Our target is the antirestriction protein ArdA from Paenibacillus flagellatus, possibly just one domain of it: MVEIKVYISNLAKYNDGELVGDWITLPTDSEILESFIEKILGEDDEYAIHDYEAFFSIYEFDNPYKLNELLQQLKSYDSRLIQSLFYNLSSLEDVLRVLGSGEYSCYYDMESMQDVGL

We start from this antibody Fv, with each chain numbered sequentially: VH: QVQLVQSGAEVKKPGSSVKVSCKASGYTFTVHAIHWVRQAPGQGLEWMGVIYIGEGITDYNQRFKGRVTITADESTSTAYMELSSLRSEDTAVYYCARTADGQMGLAYWGQGTLVTVSS VL: DIVMTQTPLSLSVTPGQPASISCRSSRSVVSSGGRRRLHWYLQKPGQSPQLLIYKGSNRHIGVPDRFSGSGSGTDFTLKISRVEAEDVGVYYCSQTLESPRTFGQGTKLEIK

Predicted structure:
């Protein structure tokens, strides 16, 4: 099962030189994610992803709700298959599309190419 | 599009149980909690409980004193609400509902299921 | 439980005129971060409730701008700037700060 961690930061506090934020594990329930973000934001309006623990790149202004939904859809698949497909496709949306179509048998040889890459 | 489609109306005797289904479509079922809300004839809305499906966590309105059980089946994208030890005052329309991202308000509602409890 | 009290319970309005509905809670429904956990619904005759306003003042998608929400703490207001025939129904406020979620008793809006 694929789980990742993201550090959600209060961007207003960060710009003022304060580190206000916390780690959350995705995927989770959308209402739980909202409550977590609201706690981080307090009275402020803007947040950013300032750190992560994941096998793929996550960018500062990525949408954590969209990321959460993608990870919920991926959770039933084998994590090695997901990572192998991601190595070749470089997009979680494309990994999910290929998994949903069942066309991933054509990527079995690319698992060995992932090993060669490091 | 998001849809919540509920099972049909039921007529029950006092002391029996009812199990109402809510089939979800148009979204990833485990992302959004399913809430249950009832409305007695001519009355207001009453929150019964919620299931956080991905977490397998439930929270119930204690007014029902353990008579309500909320479950979900991920393989069919269907949530269930079971109310036991039915009384005439349990006659109501039962709704399932879920929030939209970032709103906490119940943005999507099922069509409602009338449960009539009479001897 | 947080008790939600609506006034008036019934409202009769001439088309094109404004309407105002009050919702008062027994305890603050504002989170520690200042977020209003207060929402408004309309239930049209024979229909399921529909979300109008979330978190005090935000219109749900597709809700006309003649609907507005305001207030904080324990005192909230839904305003309709120009009532139309399609606005007939029962309006409910609801809080989501504490379990159980609770609703006001409803305000029935009718056209004169």
């Amino acid at each position: 099962m694929v789980e990742i961690k993201v550090y959600i930061s209060n961007l207003a506090k960060y710009n003022d030189g304060e580190l206000v934020g916390d780690w959350i594990t995705l995927p989770t329930d959308s209402e739980i994610l909202e409550s977590f973000i609201e706690k981080i934001l307090g009275e402020d309006d803007e947040y950013a992803i300032h750190d992560y623990e994941a096998f793929f790149s996550i960018y500062e202004f990525d949408n954590p709700y969209k990321l959460n939904e993608l990870l919920q859809q991926l959770k039933s698949y084998d994590s090695r298959l997901i990572q192998s497909l991601f190595y070749n496709l470089s997009s979680l949306e494309d990994v999910l599309r290929v998994l949903g179509s069942g066309e991933y048998s054509c990527y079995y040889d690319m698992e060995s190419m992932q090993d060669v890459g490091l | 599009q998001v849809q919540l489609v509920q099972s049909g109306a039921e007529v029950k005797k006092p002391g029996s149980s009812v199990k109402v289904s809510c089939k979800a479509s148009g979204y990833t079922f485990t992302v959004h909690a399913i809430h249950w809300v009832r409305q007695a004839p001519g009355q207001g809305l009453e929150w019964m409980g919620v299931i956080y499906i991905g977490e397998g966590i439930t929270d119930y309105n204690q007014r029902f004193k353990g008579r309500v059980t909320i479950t979900a089946d991920e393989s069919t994208s269907t949530a269930y609400m079971e109310l036991s030890s039915l009384r005439s005052e349990d006659t109501a329309v039962y709704y399932c509902a879920r929030t939209a991202d970032g709103q906490m308000g119940l943005a999507y509602w099922g069509q409602g299921t009338l449960v009539t409890v009479s001897s | 439980d947080i008790v939600m009290t609506q006034t008036p319970l019934s409202l009769s309005v001439t088309p094109g005129q404004p309407a105002s509905i009050s919702c008062r809670s027994s305890r603050s429904v504002v989170s520690s971060g200042g977020r209003r956990r207060l929402h408004w619904y309309l239930q049209k005759p024979g229909q399921s409730p529909q979300l109008l306003i979330y978190k005090g003042s935000n219109r749900h998608i597709g809700v006309p701008d003649r609907f507005s929400g305001s207030g904080s703490g324990t005192d909230f207001t839904l305003k309709i700037s120009r009532v139309e025939a399609e606005d007939v129904g029962v309006y409910y406020c609801s809080q989501t700060l504490e379990s159980p979620r609770t609703f006001g008793q409803g305000t029935k809006l009718e056209i004169k």

The site is largely acidic. The heavy chain meets the target's P27–D29 loop, the helix beginning at S30, and a helical stretch from Y65 to K75. The light chain reaches along the first of those helices toward the target's G42–D45 loop. Every structure and every effect on binding we discuss is computed, not measured.

We begin with heavy-chain T30I, H35G, E55Q and M104S. T30, H35 and E55 hydrogen-bond to the target's Q72, E31 and T28 respectively, and M104 rests on its E31, E34 and S35. The predicted effect is strongly negative. No reliable binding arrangement emerges, perhaps because so much bonding and packing is altered at once.

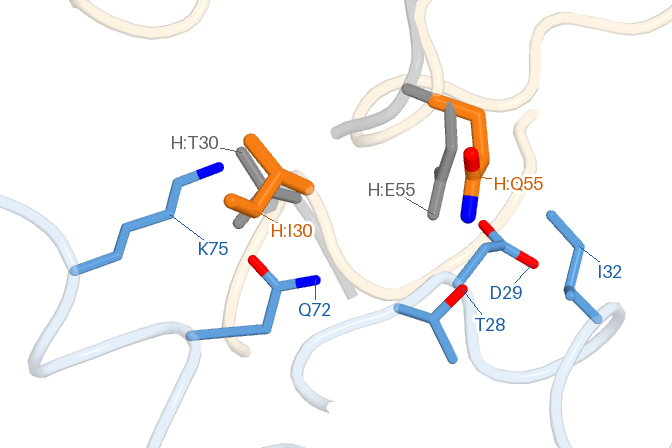
Heavy-chain E55Q and T30I, overlaid on the earlier pose near the target's T28, D29 and Q72, with old side chains gray, new ones orange and target residues blue. The close-ups each come from a single predicted structure, whose polar contacts are dashed; the text counts only contacts that most of the models share.

Next is heavy-chain A33K, where alanine's backbone hydrogen-bonds to the target's D29. This has a large negative predicted effect, and the complex becomes uncertain. Lysine suits an acidic surface in principle, but there is probably too little room here.

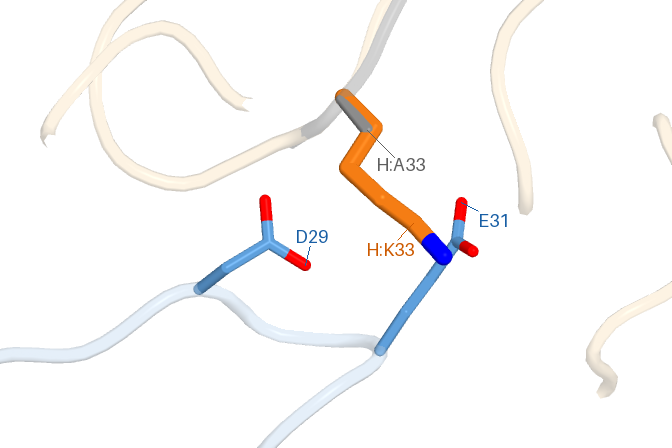
Heavy-chain A33K, overlaid on the earlier pose beside the target's D29 and E31.

Now take heavy-chain G102K and M104L. The glycine grazes the target's E34 and Y65, while the methionine lies on its E31, E34 and S35. The predicted effect is positive, making this the best design so far. K102 packs against the target's Y65, and L104 stays on its E31 and E34. Added packing or the less flexible leucine may help, though we cannot separate them.

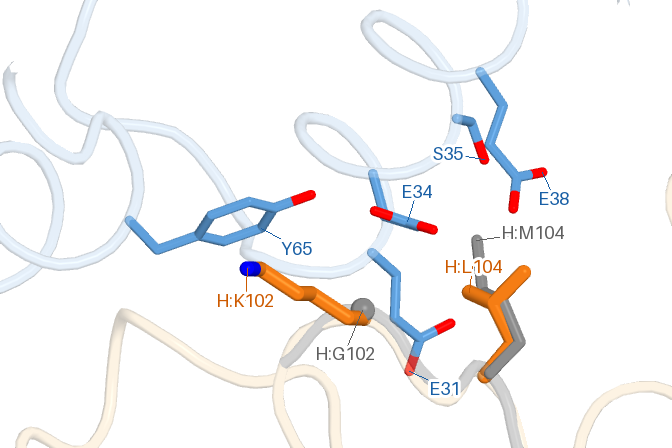
Heavy-chain M104L and G102K with the target's E31, E34, S35 and Y65.

On that background come heavy-chain V31P and K102N. Valine shares a backbone hydrogen bond with the target's S30 and touches its E69 and Q72; lysine rests on its Y65. Here the predicted effect is negative. Most of those contacts survive, but proline leaves E69, and heavy-chain T30 stops hydrogen-bonding to Q72. A stiffened loop or the lost positive charge could be responsible.

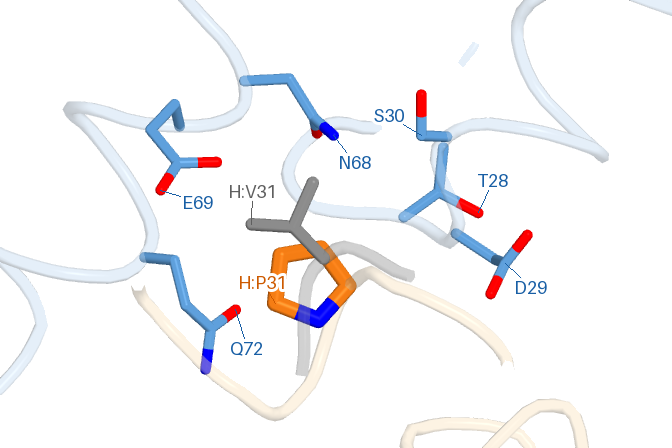
Heavy-chain V31P near the target's S30, E69 and Q72.

Another variant combines heavy-chain E55Q and D101F with light-chain G33S and R35L. E55 and D101 hydrogen-bond to the target's T28 and S30 respectively, G33 skims its G42 and E43, and R35 bonds to its backbone at G42 and D44. The predicted effect is sharply negative, with no dependable placement. Losing polar anchors on both chains is a plausible cause.

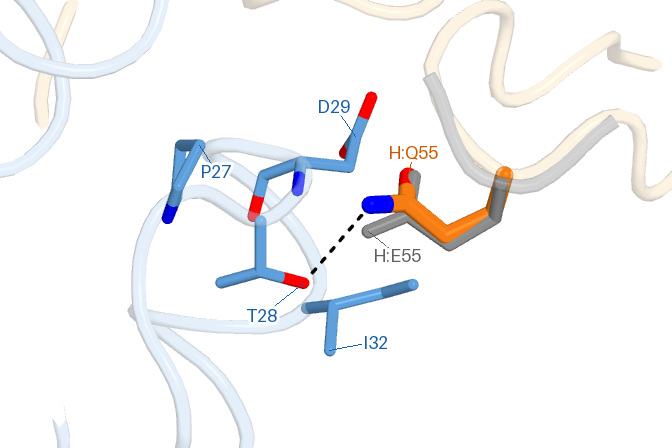
Heavy-chain E55Q beside the target's T28, D29 and I32.

Consider heavy-chain G54L, at a CDR-H2 glycine that only brushes the target's K75. The predicted effect is strongly positive, and this becomes the best design so far. Leucine lies against the target's P27 and T28, and heavy-chain framework residue E74 gains a salt bridge to the target's K75. The leucine probably covers nonpolar surface that glycine left exposed.

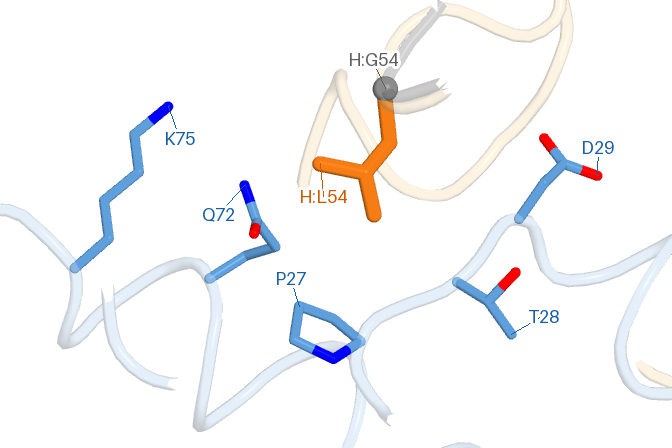
Heavy-chain G54L with the target's P27, T28 and K75.

From there we try heavy-chain H32Y with light-chain G33Y. The histidine hardly reaches the target's D29, S30 and E69, and the glycine makes a backbone hydrogen bond with its E43. The pair's predicted effect is strongly negative. The tyrosines settle on the target's S30 and K39 respectively, but the E43 bond disappears, as does heavy-chain T99's bond to the target's E31. The new packing may not repay those losses.

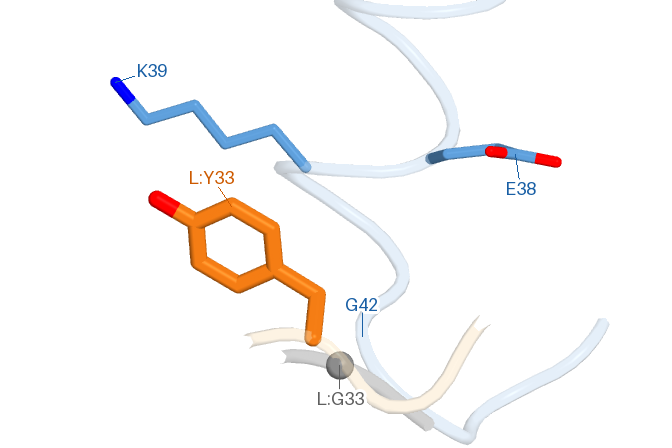
Light-chain G33Y near the target's E38, K39 and G42.

Then come heavy-chain A33T and L104Q, changing the alanine bonded to the target's D29 and the leucine on its E31 and E34. We get a large negative predicted effect and no trustworthy complex. Branched threonine may crowd the alanine's position, or glutamine may pack less well than leucine.

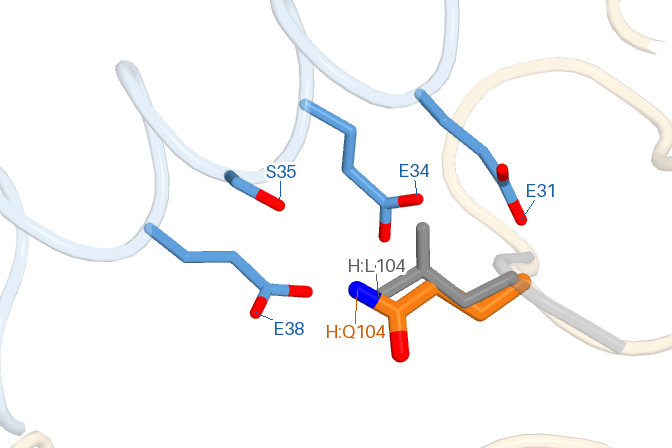
Heavy-chain L104Q beside the target's E31 and E34.

Heavy-chain T99V replaces a threonine that touches and hydrogen-bonds to the target's E31. Its predicted effect is strongly negative. Valine keeps the packing but cannot make the bond, and heavy-chain D101 loses its bond to the target's S30. Since the shapes are so similar, the likely lesson is that a small polar group suits this spot beside a carboxylate.

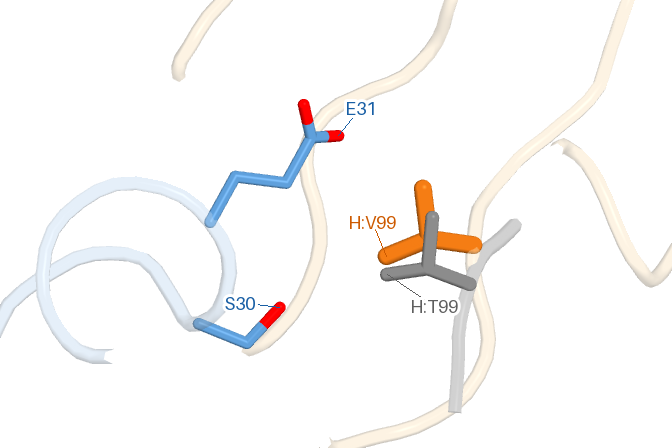
Heavy-chain T99V with the target's S30 and E31.

What about heavy-chain H32Y alone, at that histidine loosely facing the target's D29, S30 and E69? The predicted effect is again strongly negative. Tyrosine packs on the target's S30, while heavy-chain T28 and T99 lose their hydrogen bonds to its Q73 and E31. In this setting, the larger ring seems to disturb its neighbors without earning a hydrogen bond itself.

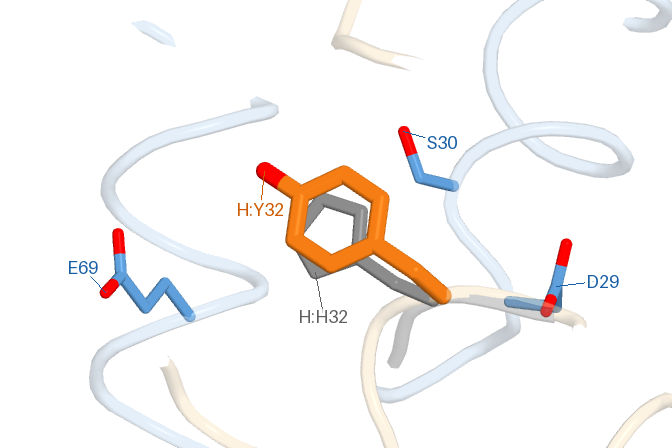
Heavy-chain H32Y among the target's D29, S30 and E69.

Now we combine heavy-chain V31L, K102R and L104Y with light-chain G33E. In order, the old residues contact the target's S30, N68 and Q72; its Y65; its E31 and E34; and its E43. The predicted effect comes out heavily negative. Yet R102 gains a hydrogen bond to the target's Y47, and Y104 one to its E38, so the contacts do not readily explain this. Adding glutamate beside an acidic loop may contribute.

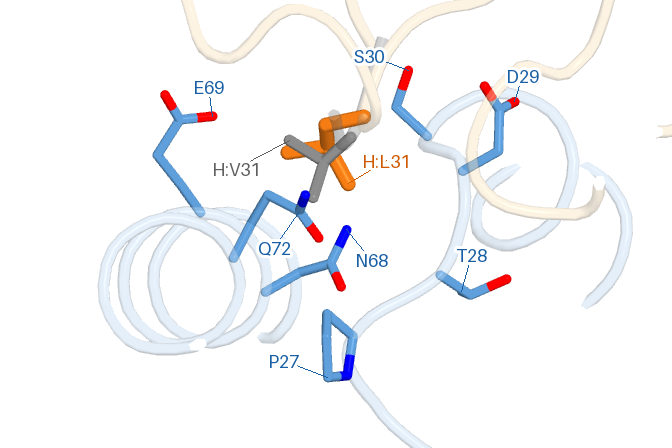
Heavy-chain V31L with the target's S30, N68, E69 and Q72.

Heavy-chain V31N comes with light-chain R35S. Valine packs on the target's N68 and Q72, and arginine lies over its E38 while bonding to the backbone at G42 and D44. For this pair the predicted effect is very negative, and the pose is unresolved. Serine presumably lacks arginine's reach and charge, though the valine's loss may matter too.

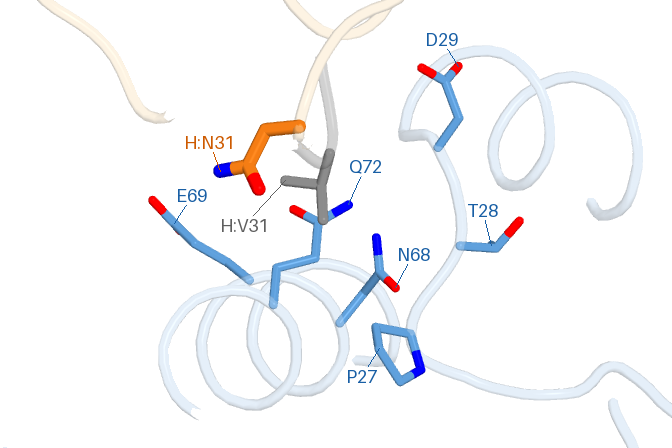
Heavy-chain V31N near the target's N68, E69 and Q72.

Next are heavy-chain T28D, D101Y and K102S, with light-chain G33S. T28 hydrogen-bonds to the target's Q73, D101 to its S30 and G33 to its E43, while K102 rests on its Y65. A strongly negative predicted effect follows, with no convincing pose. Aspartate at heavy-chain 28 could repel the target's nearby E69, among other possible causes.

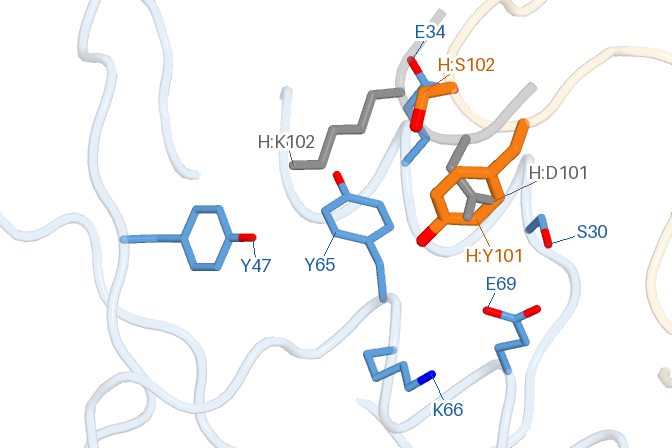
Heavy-chain D101Y and K102S around the target's S30, Y65 and E69.

We turn to heavy-chain E55Q and D101F with light-chain R35E and K55I. The heavy-chain acids bond to the target's T28 and S30 but sit near its like-charged D29 and E69. R35 holds the target's G42 and D44, and K55 forms salt bridges with its E34 and E38. The predicted effect is strongly negative, and no clear complex forms. Any relief of repulsion is probably outweighed by lost bonds and a less positive light chain.

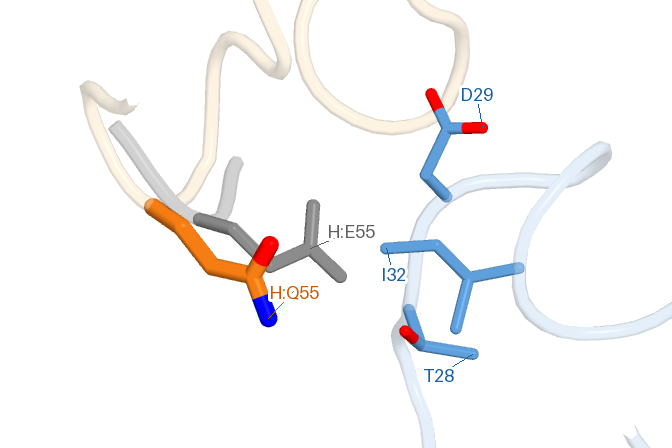
Heavy-chain E55Q, overlaid on the earlier pose by the target's T28, D29 and I32.

Now take heavy-chain T30S, H32Y and K102G with light-chain G33Y. T30 hydrogen-bonds to the target's Q72, H32 grazes its D29, S30 and E69, K102 touches its Y65, and G33 bonds to its E43. The predicted effect is positive, and we have a new best design so far. Serine keeps the Q72 bond, glycine largely withdraws from Y65, and light-chain Y33 packs on the target's K39. Heavy-chain Y32 and T28 now hydrogen-bond to the target's E69, although T99 loses its bond to E31. The same tyrosines fared badly before, so the smaller residues at heavy-chain 30 and 102, singly or together, may let the loops accommodate them.

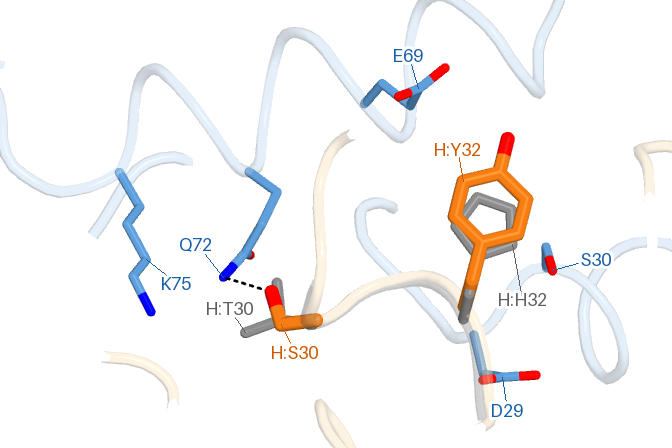
Heavy-chain H32Y and T30S with the target's S30, E69 and Q72.

On this design we make heavy-chain Y32H and T99K. Tyrosine packs on the target's S30 and bonds to its E69; threonine touches its E31. The predicted effect is large and negative. Histidine bonds to both S30 and E69, and lysine forms a salt bridge with E31, so the contacts leave this unexplained. Lysine may simply be too large here.

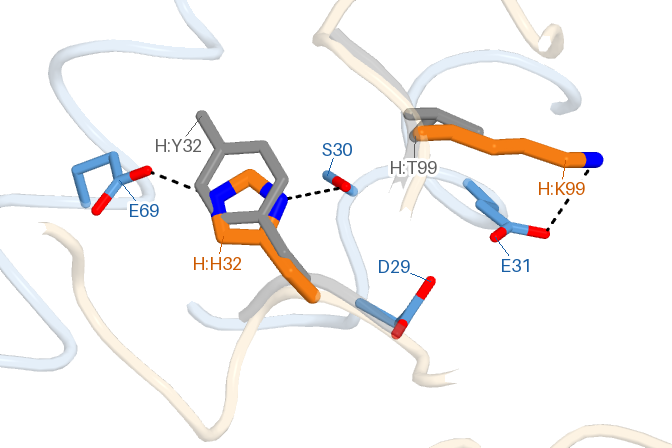
Heavy-chain Y32H and T99K with the target's S30, E31 and E69.

The overall best design therefore carries heavy-chain T30S, H32Y, G54L and M104L, plus light-chain G33Y. Its modelled interface is confident, and its predicted binding is far better than at the start: VH: QVQLVQSGAEVKKPGSSVKVSCKASGYTFSVYAIHWVRQAPGQGLEWMGVIYILEGITDYNQRFKGRVTITADESTSTAYMELSSLRSEDTAVYYCARTADGQLGLAYWGQGTLVTVSS VL: DIVMTQTPLSLSVTPGQPASISCRSSRSVVSSYGRRRLHWYLQKPGQSPQLLIYKGSNRHIGVPDRFSGSGSGTDFTLKISRVEAEDVGVYYCSQTLESPRTFGQGTKLEIK

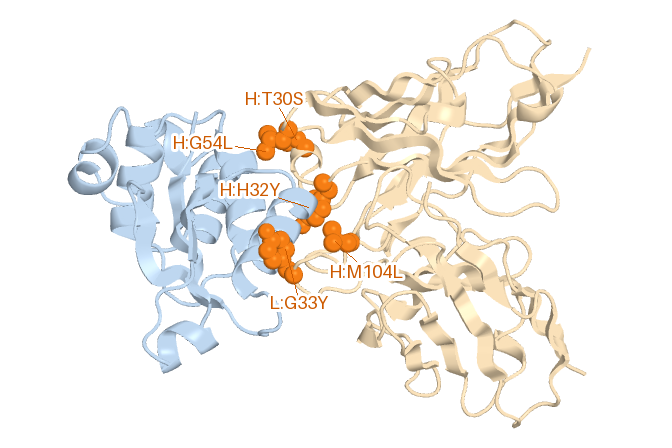
The final complex, with the target pale blue, the binder pale orange and side chains changed from the start as orange spheres.

So what does this target want? The predictions favor a hydrophobic side chain at heavy-chain 54, covering the target's P27 and T28; leucine there is our clearest single gain. They favor keeping heavy-chain A33 small against the target's D29, and T99 small and polar beside its E31. That glutamate is also held by heavy-chain H35 and light-chain R101, with heavy-chain Y52 and L104 packed against it.

Along the target's E69–Q73 stretch, the favored design offers hydroxyl groups from heavy-chain T28, S30 and Y32, and packing from V31. That tyrosine pays off only alongside the accompanying mutations. Light-chain R35, R37 and K55 supply positive charge around the target's E34, E38 and acidic loop. Heavy-chain E55 and D101 appear worth keeping despite nearby acids, though neither is tested alone.

The predictions argue against bulk at heavy-chain 33, a purely nonpolar residue at heavy-chain 99, and stripping several polar anchors at once. Even on this acidic surface, an added lysine seems welcome only where it has room.